Replacements in an antibody Fv against a Citrobacter tail fiber assembly protein

The site on this Citrobacter tail fiber assembly protein is crowded with carboxylates, interspersed with small nonpolar surfaces on helices and loops. Any binder must compensate for the water it strips from those acidic groups while fitting the hydrocarbon between them. All structures and outcomes here come from computational prediction and may differ from real binding.

Target sequence: YKALFDAQGKGKIIKPDDNGYPVASEPVIDYVATAEAERTRRMSALTLRINRLVEAQDDGDITDSELAELAVLRECRTKLRRMDLSNAPDIDWPEVPGDVA

Starting Fv: VH: QVQLQQSGAEVMKPGASVKISCKGTGYTSKKFGAEWVKQRPGHGLERIGEISPGRGKTNYNEKFRGKATFTADKSSKTAYMQLSSLTSEDSAVYYCARRDVWDPYKDYWGQGTSVTVSS VL: DVLMTQTPLSLPVSLGDQASISCRSSQSLSSWASVLLFEWYLQKPGQSPKLLIYKASNRASGVPDRFSGSGSGTDFTLKISRVEAEDLGVYYCFQNDFSTATFGGGTKLEIK

This is the structural model for those sequences.
Amino acid sequence: YKALFDAQGKGKIIKPDDNGYPVASEPVIDYVATAEAERTRRMSALTLRINRLVEAQDDGDITDSELAELAVLRECRTKLRRMDLSNAPDIDWPEVPGDVA
Amino acid sequence: QVQLQQSGAEVMKPGASVKISCKGTGYTSKKFGAEWVKQRPGHGLERIGEISPGRGKTNYNEKFRGKATFTADKSSKTAYMQLSSLTSEDSAVYYCARRDVWDPYKDYWGQGTSVTVSS
Amino acid sequence: DVLMTQTPLSLPVSLGDQASISCRSSQSLSSWASVLLFEWYLQKPGQSPKLLIYKASNRASGVPDRFSGSGSGTDFTLKISRVEAEDLGVYYCFQNDFSTATFGGGTKLEIK
Repeated sequence: YKALFDAQGKGKIIKPDDNGYPVASEPVIDYVATAEAERTRRMSALTLRINRLVEAQDDGDITDSELAELAVLRECRTKLRRMDLSNAPDIDWPEVPGDVA
Repeated sequence: QVQLQQSGAEVMKPGASVKISCKGTGYTSKKFGAEWVKQRPGHGLERIGEISPGRGKTNYNEKFRGKATFTADKSSKTAYMQLSSLTSEDSAVYYCARRDVWDPYKDYWGQGTSVTVSS
Repeated sequence: DVLMTQTPLSLPVSLGDQASISCRSSQSLSSWASVLLFEWYLQKPGQSPKLLIYKASNRASGVPDRFSGSGSGTDFTLKISRVEAEDLGVYYCFQNDFSTATFGGGTKLEIK
């Protein structure tokens, strides 16, 4: 009983065996849920970059390189939003220069 | 209608500095920056870098860091490029250019400024 | 630095010919991002350069439909289906990575 509790504290899950006895096993990773969280993180970072560039555009204080960045970031965010994540964890995440942090 | 008007041709001695101007007219924005492009005969186009119209944020191609210096004057809607320590390699036509803020695939170019460095 | 390699350097044509110009980028951008940042410029004799094609295949305003761009990854092509006198000049490919931007060496389209 103590060993099963300790395994649970290390991220293992407890499942019944064929006879109903509890055993420690490796966690079942919900890869789709993990990919959804990663998409949300990437989209939030892109949105932050996009909003700063839109403010610069609105103020007329934007370089041509920043206009190109804005265009690419918008297309990247649209692609992320529309991605099918059912094939997780095998996701080919779209990447842009300047790394989305 | 946006137009970019550049300063006239310059004939310079080696070791000198030159400052080229690019004045924007006919634009509705308060602020005006520029990209800068070098064209030597037989070498095509080389992008030097850019300056933002408001805060004067600069971005230089590494080849031109220390050679070119960009400034801008908001009140006159004029961008400047200074070339320092001139050599014969600096003899070229220099263009200023900019994309439209709201249609980034509409570009505006100055007429070019010839710089000749002769010993 | 991004290196843009254009071929041919000179392309003599007769009016009405089809022309094809190639550009290879040394950039390691994803094939998807490289397309969005790829452009063609034309500099007609005695004029400043002008944007011709953006996002690898989209014609800039006023560009006739005899111009077509294609490509992905590092390899891009500009085609002119029927060359007219107004098409003569030097063609440059161009790619931007938000901080560094590089032109190709140019391809001169000229009459035989």

Numbering is sequential along each chain. Binder residues always carry VH or VL, and all others belong to the target. Each design is made from, and compared with, the best design so far, and its replacements are kept only where stated.

With VL A33->I + VL N58->S, the Fv is predicted to bind more tightly. VL A33 only grazes target E95, whereas isoleucine rests against V72 and P97. VL position 58 has no stable contact either way. The added nonpolar surface is the likelier cause, although the replacements are not tested separately. Both are kept.

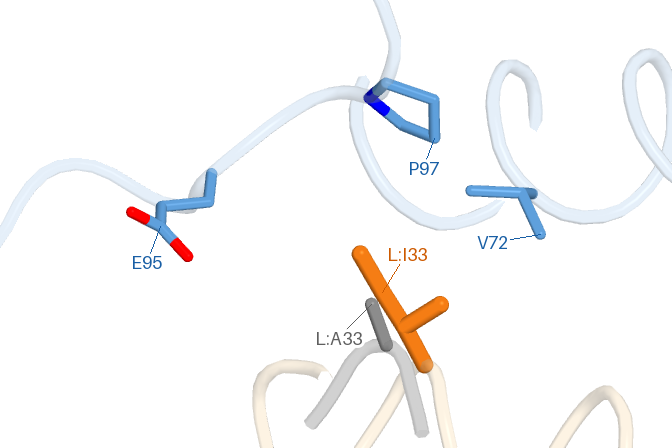
VL A33->I with target V72, E95 and P97, showing the old side chain in gray, the new in orange and the target in blue. In every panel, a dashed line is a polar contact in that particular model; the description keeps to bonds found in a majority of the models.

VH V101->P: predicted binding holds steady. Proline gives up valine's packing against target Q57 but retains the backbone hydrogen bond to it, which may be the more important interaction.

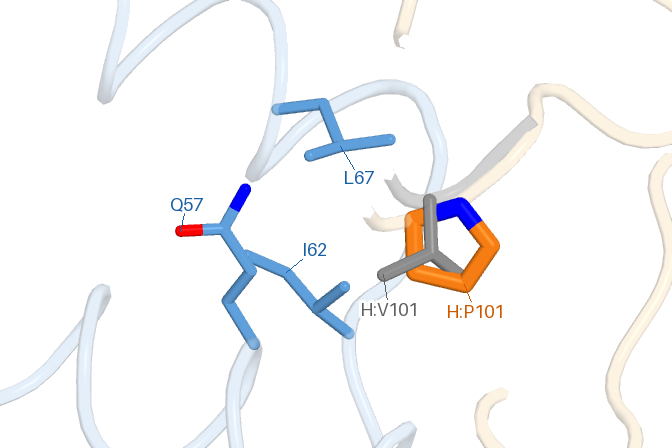
VH V101->P with target Q57, I62 and L67.

The VH W102->H design is predicted to be a worse binder than the best design so far. Tryptophan lies against target Q57 and D58, while histidine makes no lasting contact, probably because its smaller ring cannot cover that surface.

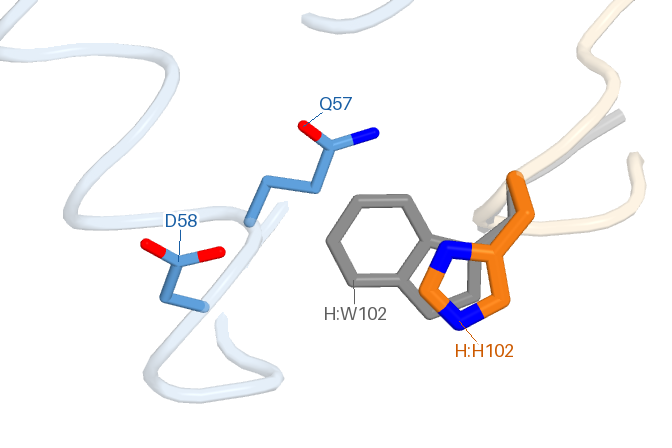
VH W102->H with target Q57 and D58.

With VH G54->R + VH N59->S, the Fv is expected to bind far more loosely. Arginine preserves glycine's backbone hydrogen bond to target D61 and adds packing, while serine loses asparagine's marginal contact with S65. Elsewhere, VH K57 loses its salt bridge to E66, and VH E50 its bond to the D64 backbone. These losses may explain the decline, but neither replacement can be singled out.

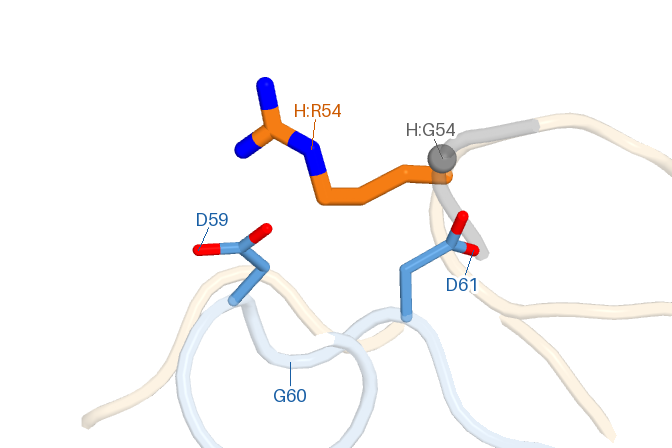
VH G54->R with target D59, G60 and D61.

VH P53->F + VH G54->H: modelled binding deteriorates. Proline only skims target G60 and D61, and glycine bonds to D61 through its backbone. Both new residues make backbone bonds to D61, and histidine also leans on it, so the local contacts do not explain the result. Farther away, VL W32 loses contact with V72.

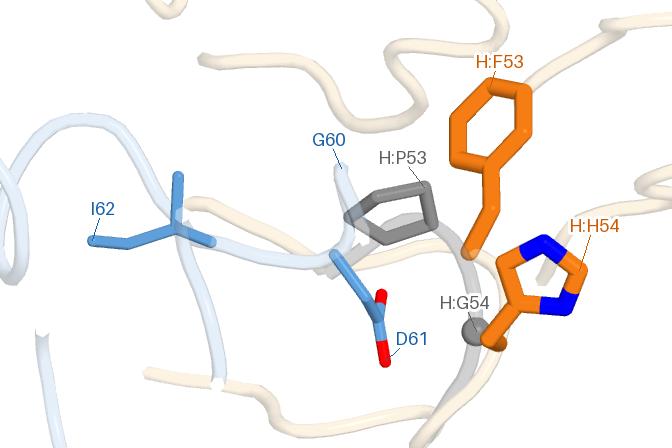
VH P53->F + VH G54->H with target G60, D61 and I62.

The VH R99->Q design is computed to be a far worse binder. Glutamine, like arginine, sits against target D64 and bonds to it through the backbone. However, VH R55 loses its links to E66 and the D61 backbone, and VH P104 leaves L67. Arginine may support the surrounding loops, or its charge may suit the acidic neighborhood.

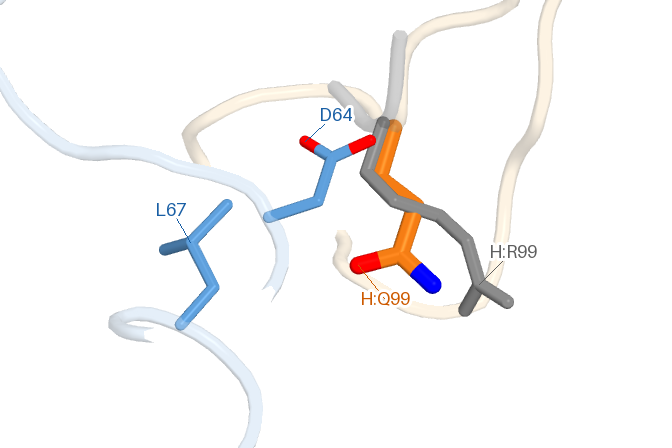
VH R99->Q with target D64 and L67.

Once VH R99->Y is introduced, the Fv is predicted to bind more loosely. The contacts with target D64 again survive, and VH P104 again leaves L67. Neither an amide nor a large ring substitutes for arginine, which suggests that its charge or shape matters.

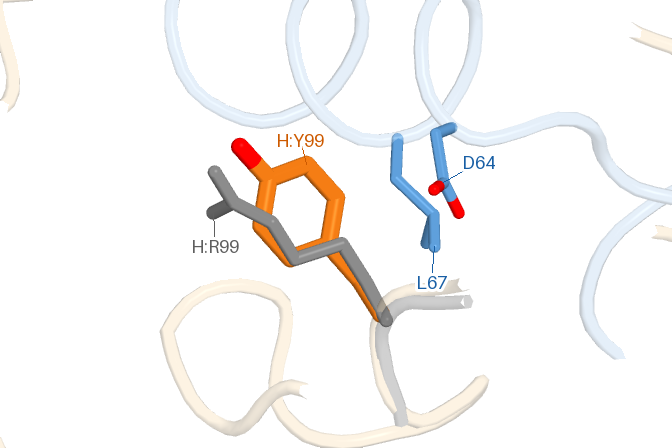
VH R99->Y with target D64 and L67.

VL D97->L: predicted binding improves over the best design so far. Neither side chain touches the target consistently, so contacts offer no explanation. Removing a negative charge plausibly eases longer-range repulsion from the acidic site. The replacement is kept.

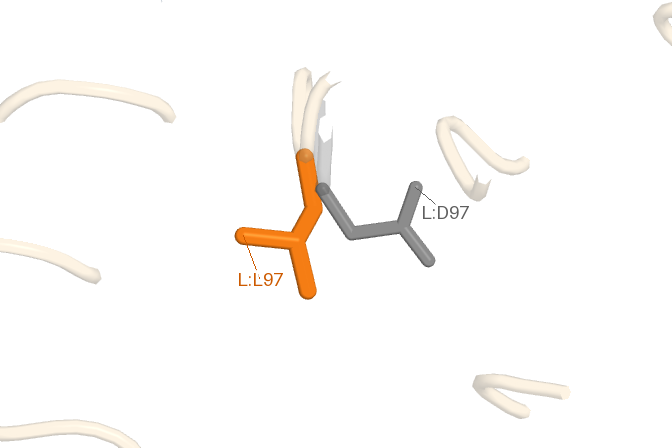
VL D97->L, with no target residue near enough to draw.

The VH R98->S design is expected to bind about as well as the best design so far. Arginine's hydrogen bond to the backbone of target I62 disappears, and serine only brushes D64. A new salt bridge from VH K31 to D64 may compensate.

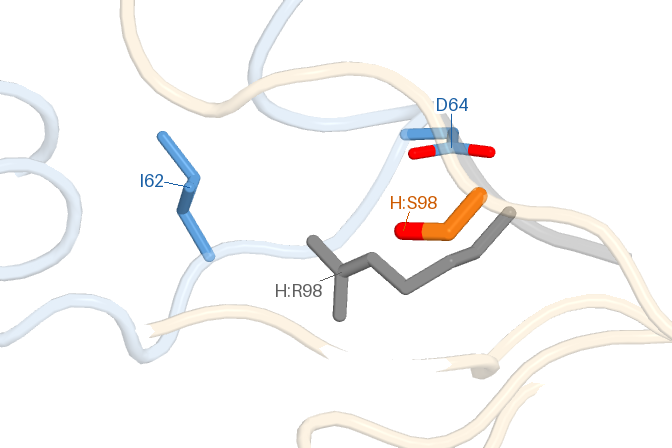
VH R98->S with target I62 and D64.

With VL F94->R, the Fv is predicted to bind more tightly. Neither residue has a stable target contact, so the effect appears indirect, perhaps through added positive charge or shifted loops. VH R98 gains a salt bridge to target D64, the like-charged VH E35 stops pressing against D64, and VL L97 reaches P97, although two contacts with E95 are lost. This replacement is kept.

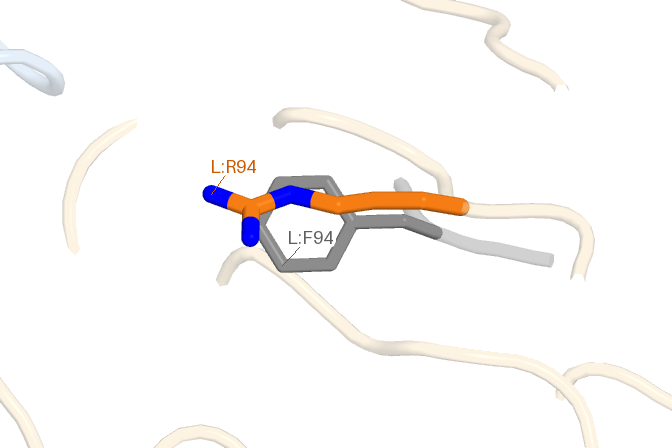
VL F94->R, with no target residue near enough to draw.

VH P53->N + VL F98->R: computed binding deteriorates. Asparagine exchanges proline's packing against target G60 and D61 for hydrogen bonds. Arginine gives up phenylalanine's fit against A68, E69, V72 and P97, forming a salt bridge to E69 and a bond to the G98 backbone but approaching the positive R49. VH R98 also loses its bonds to I62 and D64. Lost packing and repulsion may outweigh the new polar contacts, though each replacement's share is unknown.

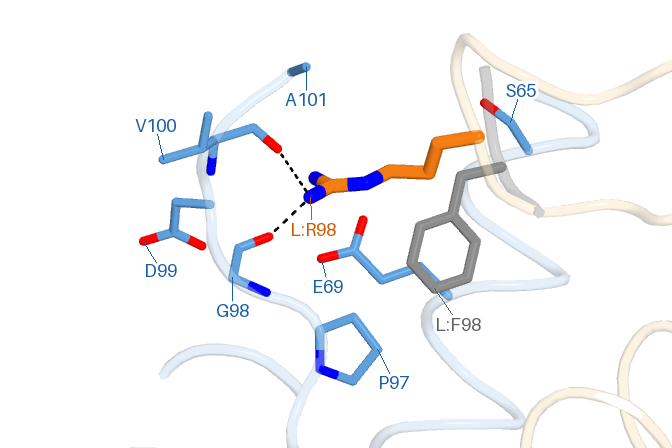
VL F98->R with target S65, E69 and P97 through A101.

The VH G54->D + VL L36->I design is predicted to be a far worse binder. Aspartate retains the backbone bond to target D61 but sets one acidic residue against another. Leucine's contacts with V72 and E75 vanish with isoleucine. Either change could be responsible.

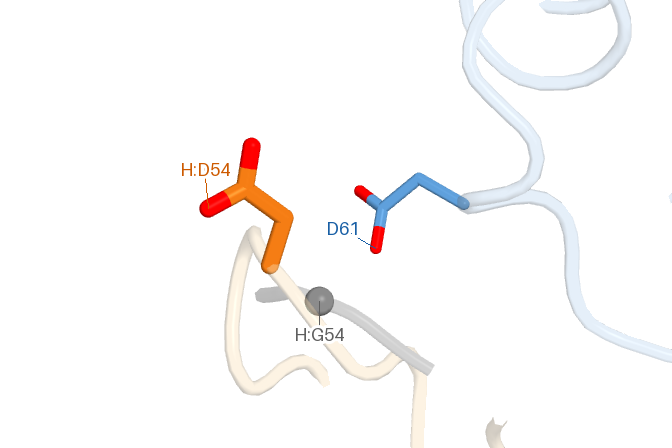
VH G54->D with target D61.

Once VH R55->Y is introduced, the Fv is expected to bind more loosely. Tyrosine still lies against target D61 and bonds to it through its own backbone. It loses arginine's salt bridges to D61 and E66 and the bond to the D61 backbone, suggesting that this position needs a cation able to span both carboxylates.

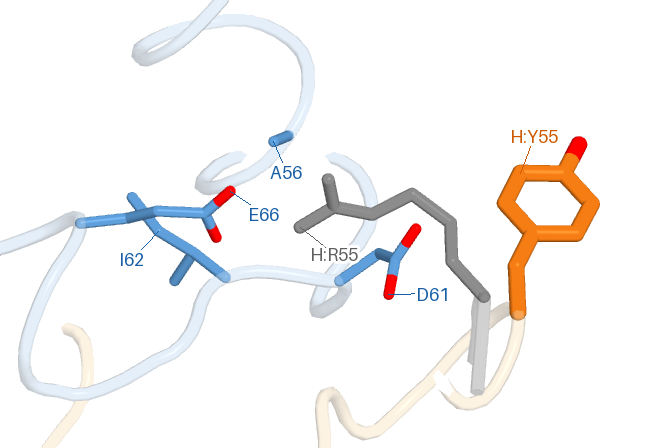
VH R55->Y with target A56, D61, I62 and E66.

VL L36->I alone: predicted binding deteriorates sharply. Contact with target V72 and E75 is again lost, and VL W32 shifts from V72 toward M83 and P94. Isoleucine is as large as leucine but branches nearer the backbone, so shape is the probable cause. This replacement could by itself account for the earlier decline alongside VH G54->D.

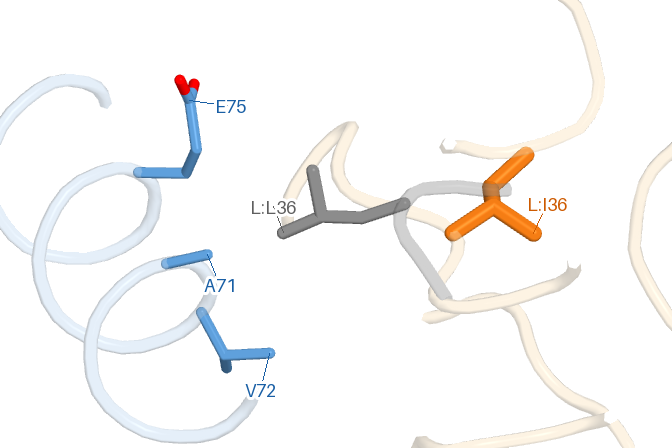
VL L36->I with target A71, V72 and E75.

The VH G54->N design is modelled to bind about as well as the best design so far. Asparagine maintains the backbone bond to target D61 and adds packing there, while VL L97 leaves P97. Glycine thus appears dispensable, and merely having a side chain here does not explain the earlier paired declines.

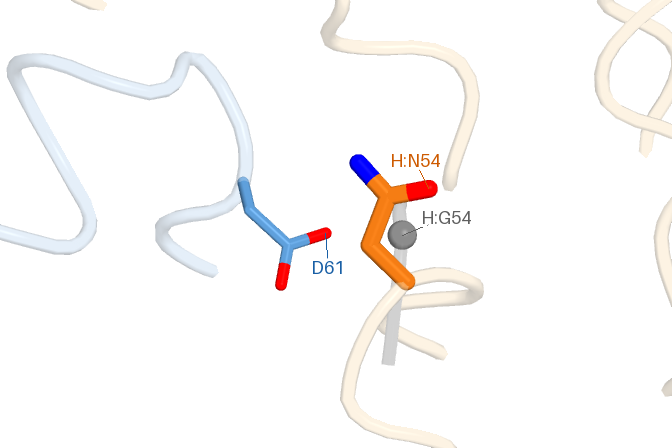
VH G54->N with target D61.

With VL L97->N + VL F98->L, the Fv is predicted to bind more loosely. Asparagine loses the contact with target P97. The new leucine still meets A68, E69 and P97 and gains a backbone bond to S65, but misses V72, which phenylalanine reaches. Thinner nonpolar coverage from either or both replacements is a plausible cause.

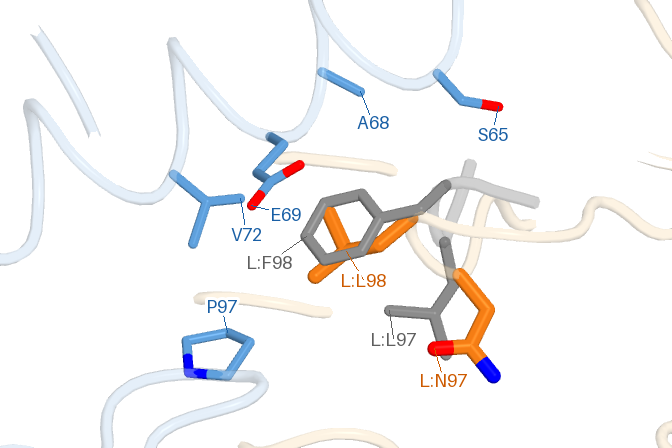
VL L97->N + VL F98->L with target S65, A68, E69, V72 and P97.

VH S52->T + VH P53->K: computed binding deteriorates sharply. Threonine turns serine's glancing contacts with target D61 and T63 into packing and a hydrogen bond to D61. Lysine, however, scarcely reaches D61, whereas proline fits against both G60 and D61. The salt bridge from VH R98 to D64 also disappears. The pair may disturb the loop's shape more than its added charge can repay.

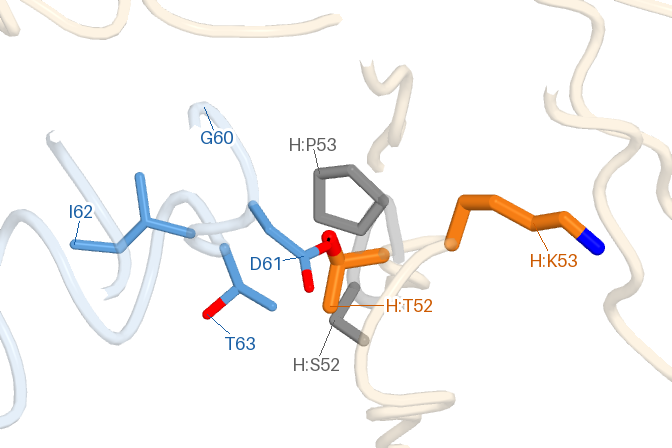
VH S52->T + VH P53->K with target G60, D61, I62 and T63.

The best design overall carries VL A33->I + VL N58->S + VL F94->R + VL D97->L. It is predicted to bind far better than the starting Fv, and its interface is modelled with confidence.

Final Fv: VH: QVQLQQSGAEVMKPGASVKISCKGTGYTSKKFGAEWVKQRPGHGLERIGEISPGRGKTNYNEKFRGKATFTADKSSKTAYMQLSSLTSEDSAVYYCARRDVWDPYKDYWGQGTSVTVSS VL: DVLMTQTPLSLPVSLGDQASISCRSSQSLSSWISVLLFEWYLQKPGQSPKLLIYKASSRASGVPDRFSGSGSGTDFTLKISRVEAEDLGVYYCRQNLFSTATFGGGTKLEIK

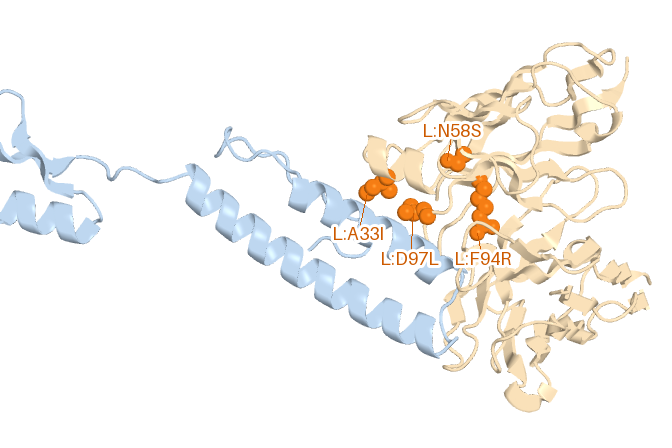
The final complex, with the target in pale blue, the binder in pale orange and side chains that differ from the start as orange spheres.

The predictions favor a binder that meets this site with two kinds of chemistry. On the acidic stretch, they favor arginine at VH 55, bridging target D61 and E66, and at VH 99, against D64. VH K57 and VH R98 add salt bridges, although serine is tolerated at VH 98 in an earlier design. The large ring of VH W102 covers Q57 and D58. VH 54 and VH 101 bond through the backbone and accept asparagine and proline, respectively.

Around target V72 and P97, the predictions favor well-fitted nonpolar side chains: most clearly leucine at VL 36, accompanied by VL W32, VL I33, VL L37, VL L97 and VL F98. They also favor a less negative VL, even at positions without direct contact. They disfavor isoleucine at VL 36, histidine at VH 102 and the neutral residues tried at VH 55 and VH 99. Every design that replaces VH P53 or VL F98 also has weaker predicted binding, though these positions are changed only in pairs. Added positive charge does not appear to make up for lost packing.